Scientist: The target is a bacterial isoprenyl transferase.

Target sequence: MPLPQHVAIIMDGNGRWAEQHGLPRVEGHRRGADSVRTITRAARRAGLKKLTLYAFSTQNWGRPAQEVQALMELLRNYLLSERSEILDNNIRLTTVGNTSRLPQFVLEPLNELSTVSADNQGMELCLALSYGSREEMLGAIQELARRVADGDLEANQISEKHMDELLSATEPELLIRTSGEQRLSNFLLWQAAYSELYFTDIMWPDFGEQEFQAALSAFAVRDRRFGLIDTV

Starting minibinder sequence: MKDLEDALDVFEENPGDYDRTIEVLDEMAEDYRALAEAGDELAAVRHRFILAMRDFVVEAKEKGDKNGMEEKVGVFFEYVLDEWKELQ

A model of the two together, with the target as the first chain:
């Protein structure tokens, strides 16, 4: 049975997990970082070409400052601790989103690891950071409008190819969301147009290799149509 | 009875010596567990906070002081303490 080449994940439920267990919210986020490590290793061993993780949305900047700071510290710690794993396993680290908003103590290890891993030929690990799909599409629309105004492109020649070229992430075949919500939350709205959607009630801190394999197995047995219907 | 701020003080006063901090957290864990068993619901939550803090300190001890692990433990401690003070 075929496995997906590109999986994207909305990693939800860290705070709710902590609340339900009577634990500090920051512990939920720390356990969530452990799940990122586990799933990244599982995805690489499964032979995925790309794993995209919704690590920090544009909307997450609106959380309490202490929580935002804790999440930034966890991201820095993740980048430093996983550096040798990424390099030793030929993983290429990439990002999508407005990363210029990230604090310098995160940007330094992020940019260093992205640079030193850039020529790696193994799985691509893409972190969506300060990312919003609506914001990304608005940027693409503005660029296309500029090209039309400059005479470089006619308005009636704008196509899906232009959007595909201007948007950062490739199309995921499978999009997973944890913690029970069944919505995209401004994640990959264009790119996920034909993705299989897998929703689970399992919260991200509890989402391990077994849960990931279940999602891959569900994808493998689903009947997929790529924009065409044989039996309408 | 010791408070999580007391445990942070021990951690800060004993750089590189995680065993002293683990010792205080273990003592606190026993005290709060006893109160929780006697029906104190706030103590039950605080007991879980103590265990979460202890688990991270133990992990830090096992990994050694690589990549500023002592600083990471201190930052985590501060966030747990902030939430501890908000418990009612």
């Amino acid at each position: 049975m075929p496995l997906p080449q590109h999986v994207a994940i909305i990693m939800d439920g860290n705070g709710r997990w902590a609340e339900q267990h009577g634990l500090p919210r920051v512990e939920g986020h720390r356990r969530g970082a452990d799940s990122v490590r586990t799933i990244t290793r599982a995805a690489r061993r499964a032979g995925l070409k790309k794993l995209t993780l919704y690590a920090f949305s544009t909307q997450n900047w609106g959380r309490p400052a202490q929580e935002v700071q804790a999440l930034m510290e966890l991201l820095r710690n993740y980048l430093l601790s996983e550096r040798s794993e990424i390099l030793d396993n030929n993983i290429r680290l990439t990002t999508v989103g407005n990363t210029s908003r990230l604090p310098q103590f995160v940007l330094e290890p992020l940019n260093e690891l992205s640079t030193v891993s850039a020529d790696n030929q193994g799985m691509e690990l893409c972190l969506a950071l300060s990312y919003g799909s609506r914001e990304e599409m608005l940027g693409a629309i503005q660029e296309l409008a500029r090209r039309v105004a400059d005479g470089d492109l006619e308005a009636n020649q704008i196509s899906e190819k232009h959007m595909d070229e201007l948007l950062s992430a490739t199309e995921p075949e499978l999009l997973i969301r944890t913690s029970g919500e069944q919505r995209l939350s401004n994640f990959l709205l264009w790119q996920a147009a034909y993705s299989e959607l897998y929703f689970t009630d399992i919260m991200w801190p509890d989402f391990g290799e077994q849960e990931f394999q279940a999602a891959l197995s569900a994808f493998a047995v689903r009947d997929r149509r790529f924009g065409l219907i044989d039996t309408v | 009875m010791k408070d999580l701020e007391d445990a942070l003080d021990v951690f800060e006063e004993n750089p590189g010596d995680y065993d002293r901090t683990i010792e205080v957290l273990d003592e606190m864990a026993e005290d709060y567990r006893a109160l929780a068993e006697a029906g104190d619901e706030l103590a039950a939550v605080r007991h879980r906070f103590i265990l979460a803090m202890r688990d991270f300190v133990v992990e830090a001890k096992e990994k050694g002081d690589k990549n500023g692990m002592e600083e990471k433990v201190g930052v985590f401690f501060e966030y747990v303490l902030d939430e501890w003070k908000e418990l009612q």

Every structure and binding outcome discussed here is a computational prediction, not a measurement.

What does valine in place of the binder's Tyr79 do?

Colleague: It outperforms the starting design in silico and becomes the working design. On helix 4, tyrosine lies against the target's Val26 and Ala70, whereas the smaller valine meets Gln66. The binder shifts, gaining contacts with target Pro24, Val26 and Glu73, while its Phe76 leaves target Glu27 and Arg30 and its Asp82 loses a hydrogen bond to Gln66. The benefit may come from this reseating as a whole.

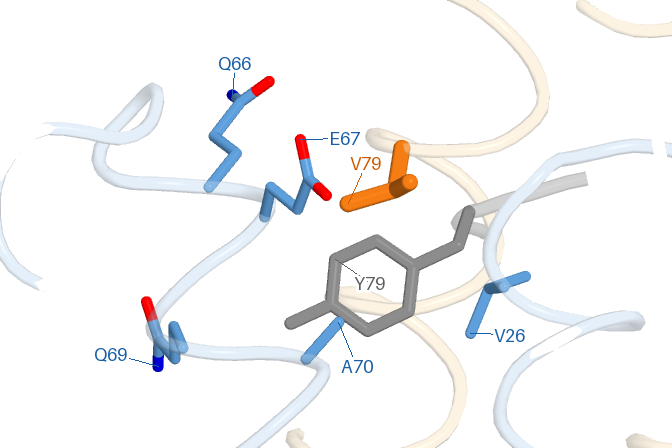
Valine in place of Tyr79, with the old side chain gray, the new one orange, and target Val26, Gln66, Glu67, Gln69 and Ala70 blue. The close-ups each come from a single predicted structure, whose polar contacts are dashed; only those that persist from model to model count as bonds in the text.

Scientist: And methionine in place of Phe56, on the binder's helix 3?

Colleague: The modelled interaction gets much stronger, so this substitution is carried forward. Methionine keeps the ring's contacts with target Val26 and Arg30 and adds Glu27. A flexible chain probably fits between these helical residues better than a rigid ring. Binder Asn67 also gains a backbone hydrogen bond to target Arg76.

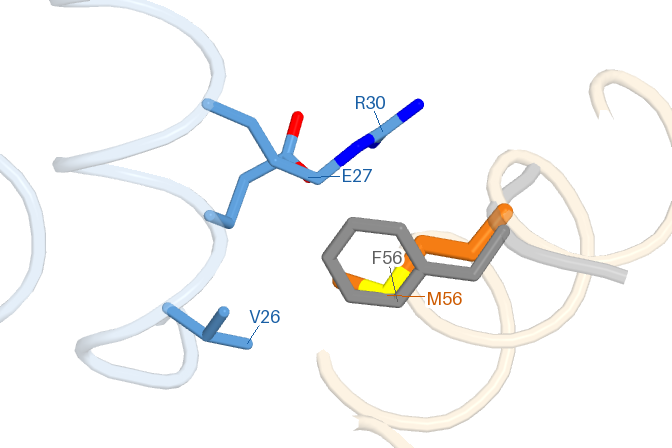
Methionine in place of Phe56, with target Val26, Glu27 and Arg30.

Scientist: What about leucine in place of Glu83, on helix 4?

Colleague: That variant badly underperforms the working design in silico. The glutamate rests against target Pro24 and Arg25 and hydrogen-bonds to the Arg25 backbone. With leucine, no reliable binding arrangement emerges. Its side chain cannot accept a hydrogen bond, which suggests an anchor has been removed.

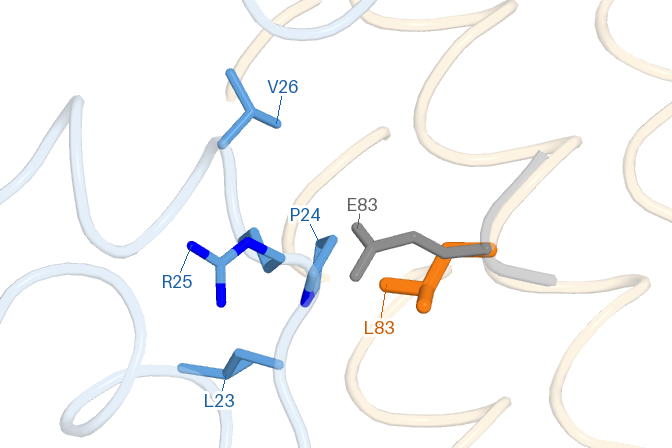
Leucine in place of Glu83, overlaid on the earlier design's pose, with target Leu23, Pro24, Arg25 and Val26.

Scientist: How does lysine in place of the neighbouring Asp82 fare?

Colleague: It performs about the same in silico, and Asp82 stays. Either side chain only grazes target Gln66, so reversing the charge seems to have little to act on.

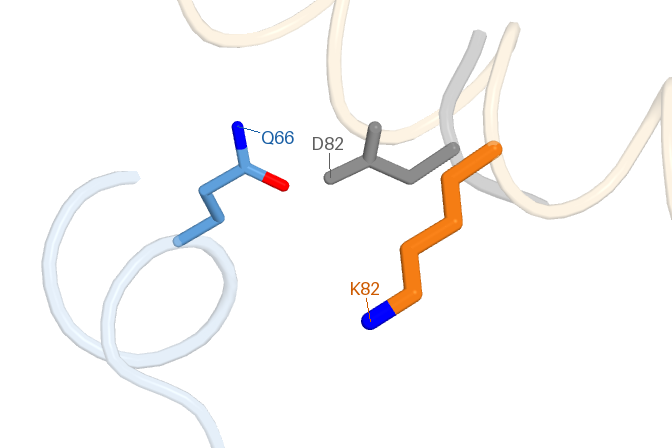
Lysine in place of Asp82, with target Gln66.

Scientist: What happens with glutamate in place of Phe49, on helix 3?

Colleague: The modelled interaction gets far weaker. Phenylalanine covers Gly22, Leu23 and Pro24 in a target loop, and the variant cannot be placed on the target with any certainty. That largely nonpolar patch probably suits a broad ring and offers little to repay stripping water from a carboxylate.

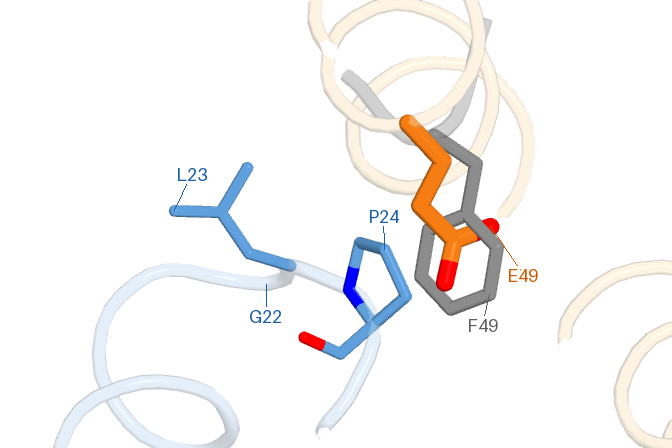
Glutamate in place of Phe49, overlaid on the earlier design's pose, with target Gly22, Leu23 and Pro24.

Scientist: And serine in place of Asp82?

Colleague: The modelled interaction is essentially unchanged, as is the working design. Serine, like aspartate, just brushes target Gln66. With negative, positive and neutral side chains faring alike, this position looks peripheral.

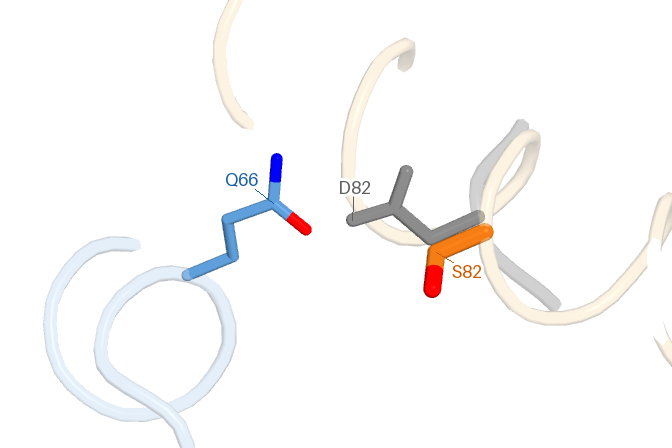
Serine in place of Asp82, with target Gln66.

Scientist: What does aspartate in place of Glu59, on helix 3, do?

Colleague: It comes out level in silico and is not adopted. Glutamate forms a salt bridge with target Arg30, which the shorter aspartate hardly reaches. Meanwhile, binder Phe76 picks up a contact with target Glu73. Either that compensates, or the salt bridge contributes little.

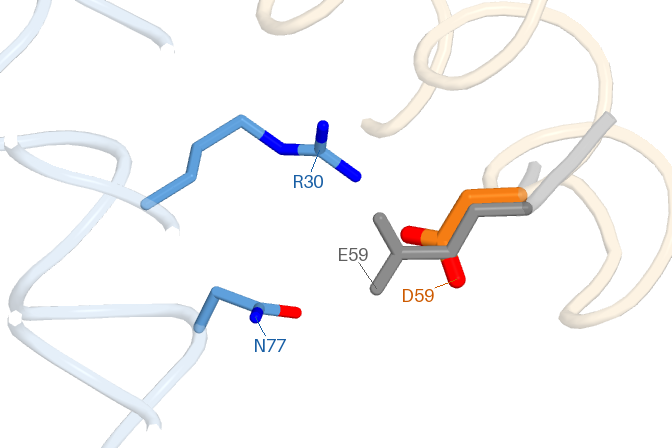
Aspartate in place of Glu59, with target Arg30 and Asn77.

Scientist: How about threonine in place of Phe49?

Colleague: This one underperforms in silico by a wide margin, and the prediction settles on no dependable pose. Threonine is small and branches close to the backbone, so it probably cannot span the target's Gly22 to Pro24 as the ring does.

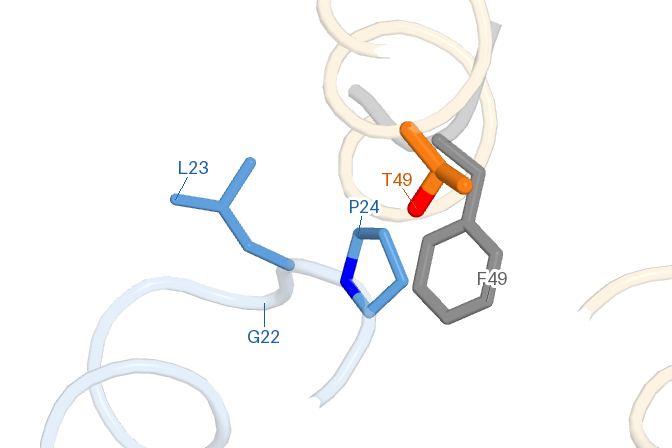
Threonine in place of Phe49, overlaid on the earlier design's pose, with target Gly22, Leu23 and Pro24.

Scientist: And asparagine in place of Asp55, also on helix 3?

Colleague: The modelled interaction gets weaker, so Asp55 remains. Aspartate makes only glancing contact with target Arg30, and asparagine has no consistent partner. Binder Asn67 also loses its contact with target Leu80. The negative charge may attract Arg30 from a distance, though such sparse contacts don't settle the reason.

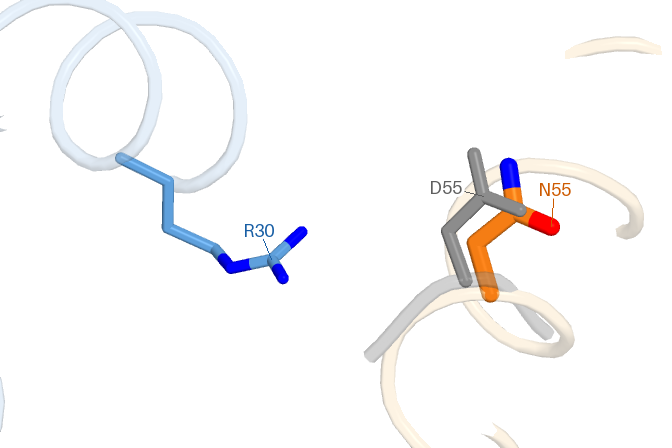
Asparagine in place of Asp55, with target Arg30.

Scientist: What comes of aspartate in place of Gly68, in the binder's loop before helix 4?

Colleague: There is no real change in silico, and glycine is retained. Glycine scarcely meets target Arg76, while aspartate lies against it and forms a salt bridge. Binder Phe76 and Val79 gain contacts too. However, binder Asn67 gives up its backbone hydrogen bond to Arg76 and its contact with target Leu80, so gains and losses may cancel.

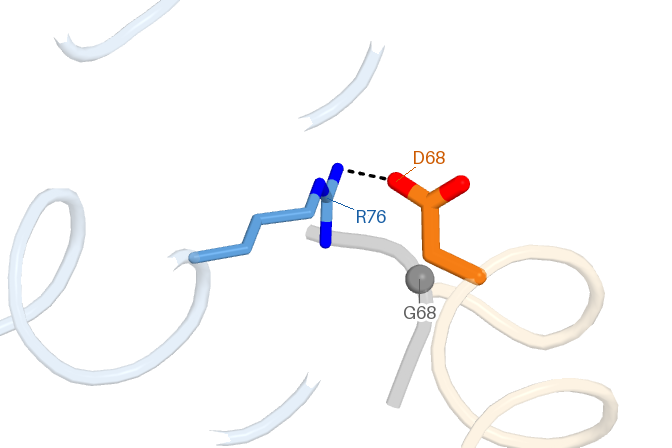
Aspartate in place of Gly68, with target Arg76.

Scientist: What about histidine in place of Arg48, on helix 3?

Colleague: It underperforms severely in silico. Arginine hydrogen-bonds to the backbone of target His21 and Gly22, where a helix gives way to the loop. With histidine, the binder's placement becomes uncertain. The shorter, mostly neutral side chain presumably cannot reach and hold those carbonyls as arginine does.

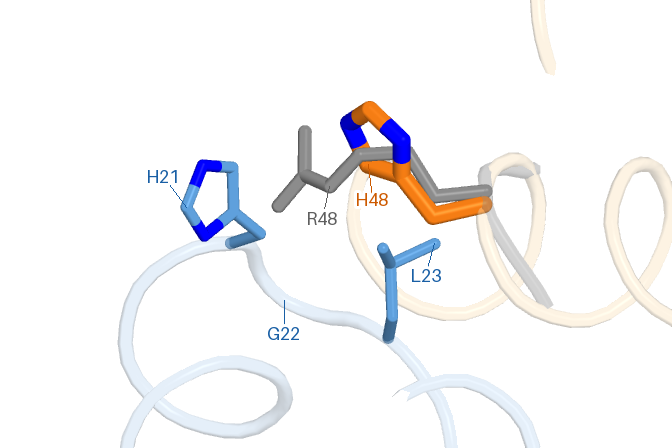
Histidine in place of Arg48, overlaid on the earlier design's pose, with target His21, Gly22 and Leu23.

Scientist: How does tyrosine in place of Phe49 compare?

Colleague: The modelled interaction holds about steady, and the working design keeps phenylalanine. Tyrosine covers the same target residues, Gly22, Leu23 and Pro24. This points to the shared aromatic ring as the useful feature, with the hydroxyl merely tolerated.

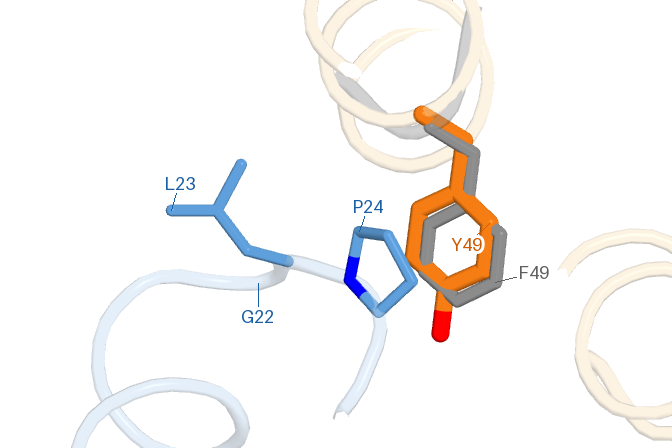
Tyrosine in place of Phe49, with target Gly22, Leu23 and Pro24.

Scientist: And serine in place of Lys72, on helix 4?

Colleague: That variant greatly outperforms in silico and becomes the working design. Lysine leans on target Glu73 without forming a salt bridge, despite their opposite charges. Serine keeps that contact and hydrogen-bonds to both Glu73 and Asn77 of the target, and binder Phe76 now meets Glu73 as well. A short polar side chain may let the helices sit snugly, with less flexibility to lose on binding.

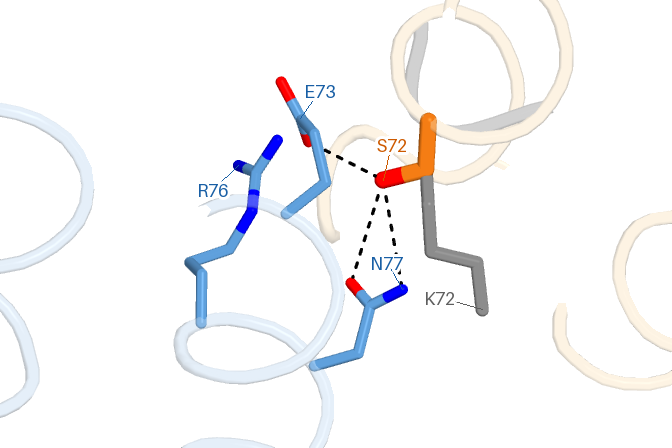
Serine in place of Lys72, with target Glu73, Arg76 and Asn77.

Scientist: What does aspartate in place of Phe76, a turn further along, do?

Colleague: It makes the modelled interaction much weaker. The ring nestles among target Val26, Ala70, Glu73 and Leu74, bridging two helices, whereas aspartate only skims Val26, Arg30 and Ala70. Binder Phe49 and Ser72 also lose packing against target Gly22 and Glu73, respectively. A small charged group probably leaves this mostly hydrophobic site unfilled.

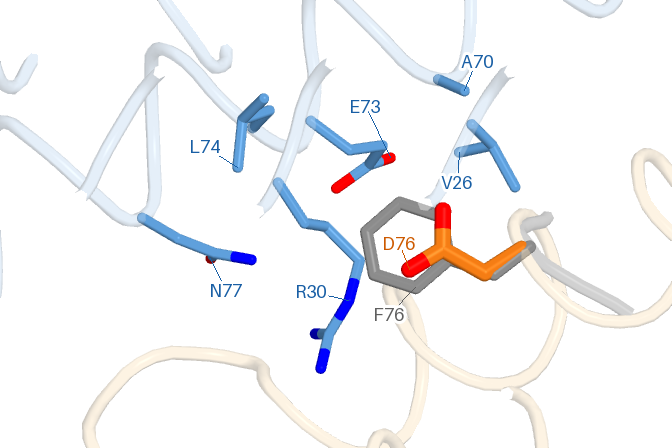
Aspartate in place of Phe76, with target Val26, Arg30, Ala70, Glu73, Leu74 and Asn77.

Scientist: How about methionine in place of Glu83?

Colleague: In silico, it underperforms heavily. Methionine still lies against target Pro24 and Arg25, but the hydrogen bond to the Arg25 backbone is gone. Binder Glu71 also ends up near the like-charged target Glu73, and binder Asn67 parts from target Leu80. Together with the leucine variant, this suggests that nonpolar contact cannot replace the carboxylate's bond.

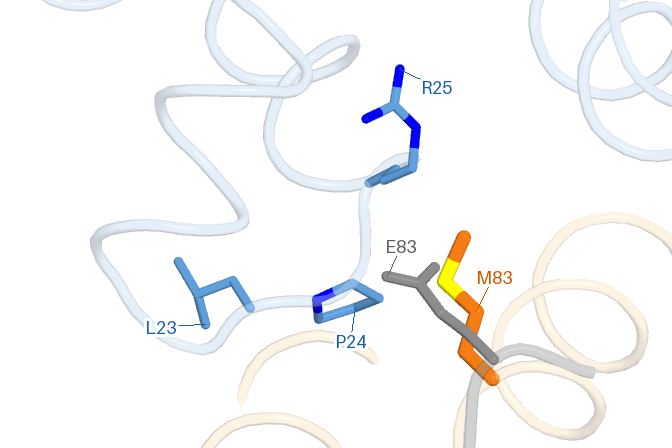
Methionine in place of Glu83, with target Leu23, Pro24 and Arg25.

Scientist: And histidine in place of Met56?

Colleague: The modelled interaction weakens, so methionine stays. Of its target partners Val26, Glu27 and Arg30, histidine retains only Arg30. Binder Gly68 gains a backbone hydrogen bond to target Arg76, but target Glu73 loses its hydrogen bond from Ser72 and its contact with Phe76, and binder Phe49 slips off Gly22. As with phenylalanine, a rigid ring seems to fit less well here.

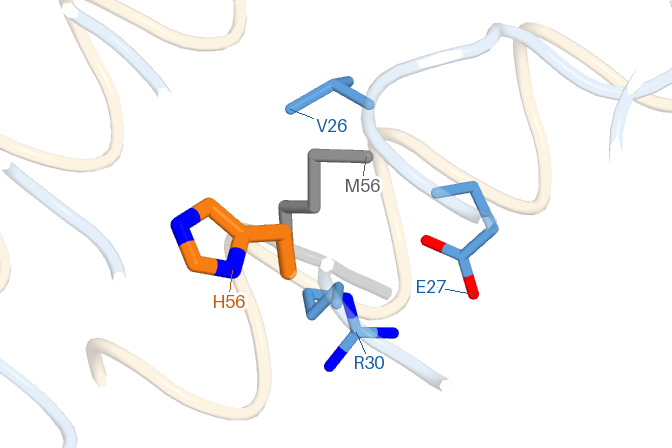
Histidine in place of Met56, with target Val26, Glu27 and Arg30.

Scientist: What happens with leucine in place of the binder's Val80, on helix 4?

Colleague: It underperforms the working design in silico. Both side chains sit against target Pro24. Elsewhere, binder Arg48 gains contact with target Leu23, while binder Phe49 loses target Gly22. The extra bulk may disturb the fit around that loop, but the contacts give no clear explanation.

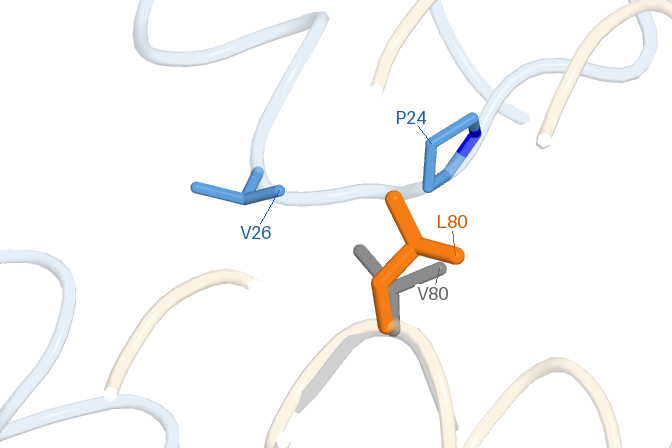
Leucine in place of Val80, with target Pro24 and Val26.

Scientist: What about glutamine in place of Phe49?

Colleague: The result is a far weaker modelled interaction. Glutamine reaches only target Pro24, giving up Gly22 and Leu23. It is uncharged and fairly long, so the likely problem is again the missing aromatic surface.

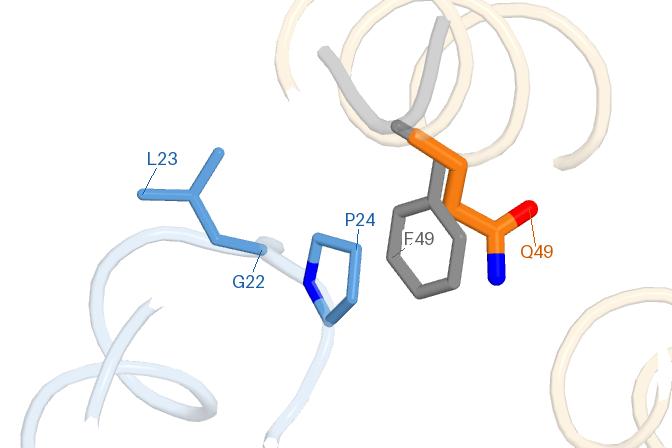
Glutamine in place of Phe49, with target Gly22, Leu23 and Pro24.

Scientist: Which design is best overall?

Colleague: The one with valine in place of Tyr79, methionine in place of Phe56 and serine in place of Lys72. It far outperforms the starting design in silico, and its interface is predicted with confidence.

Its sequence: MKDLEDALDVFEENPGDYDRTIEVLDEMAEDYRALAEAGDELAAVRHRFILAMRDMVVEAKEKGDKNGMEESVGVFFEVVLDEWKELQ

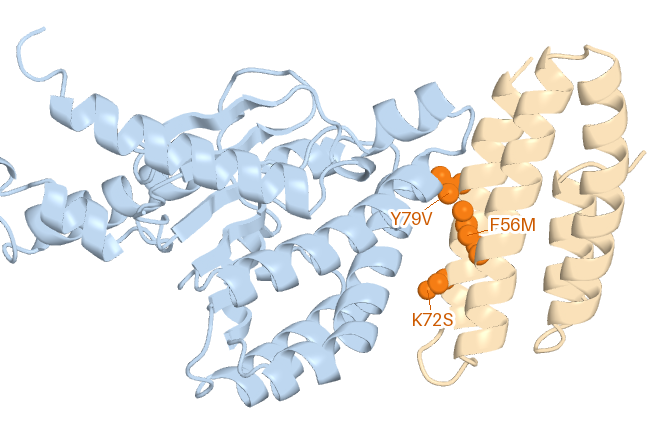
The whole final complex, with the target pale blue, the binder pale orange, and the side chains that differ from the start as orange spheres.

Scientist: So what does this target want from a binder?

Colleague: Around the target's loop from Gly22 to Pro24, the predictions favor an aromatic ring at binder position 49, either phenylalanine or tyrosine, and valine over leucine at 80. They also favor side chains that hydrogen-bond to the target backbone at either end of that loop, as the binder's Arg48 and Glu83 do.

Along the target's helices, they favor flexible methionine at 56 against Val26, Glu27 and Arg30, and a large hydrophobic residue at 76 among Val26, Ala70 and Leu74. Smaller residues do better on either side of that one: valine at 79, and serine at 72 to bond with target Glu73 and Asn77.

The predictions argue against nonaromatic polar residues at binder position 49, nonpolar ones at 83, histidine at 48, rings at 56, aspartate at 76 and neutralizing Asp55. Position 82 tolerates both substitutions tried. Adding a salt bridge at 68 or losing one at 59 makes little predicted difference, so each new contact has to be weighed against what shifts elsewhere.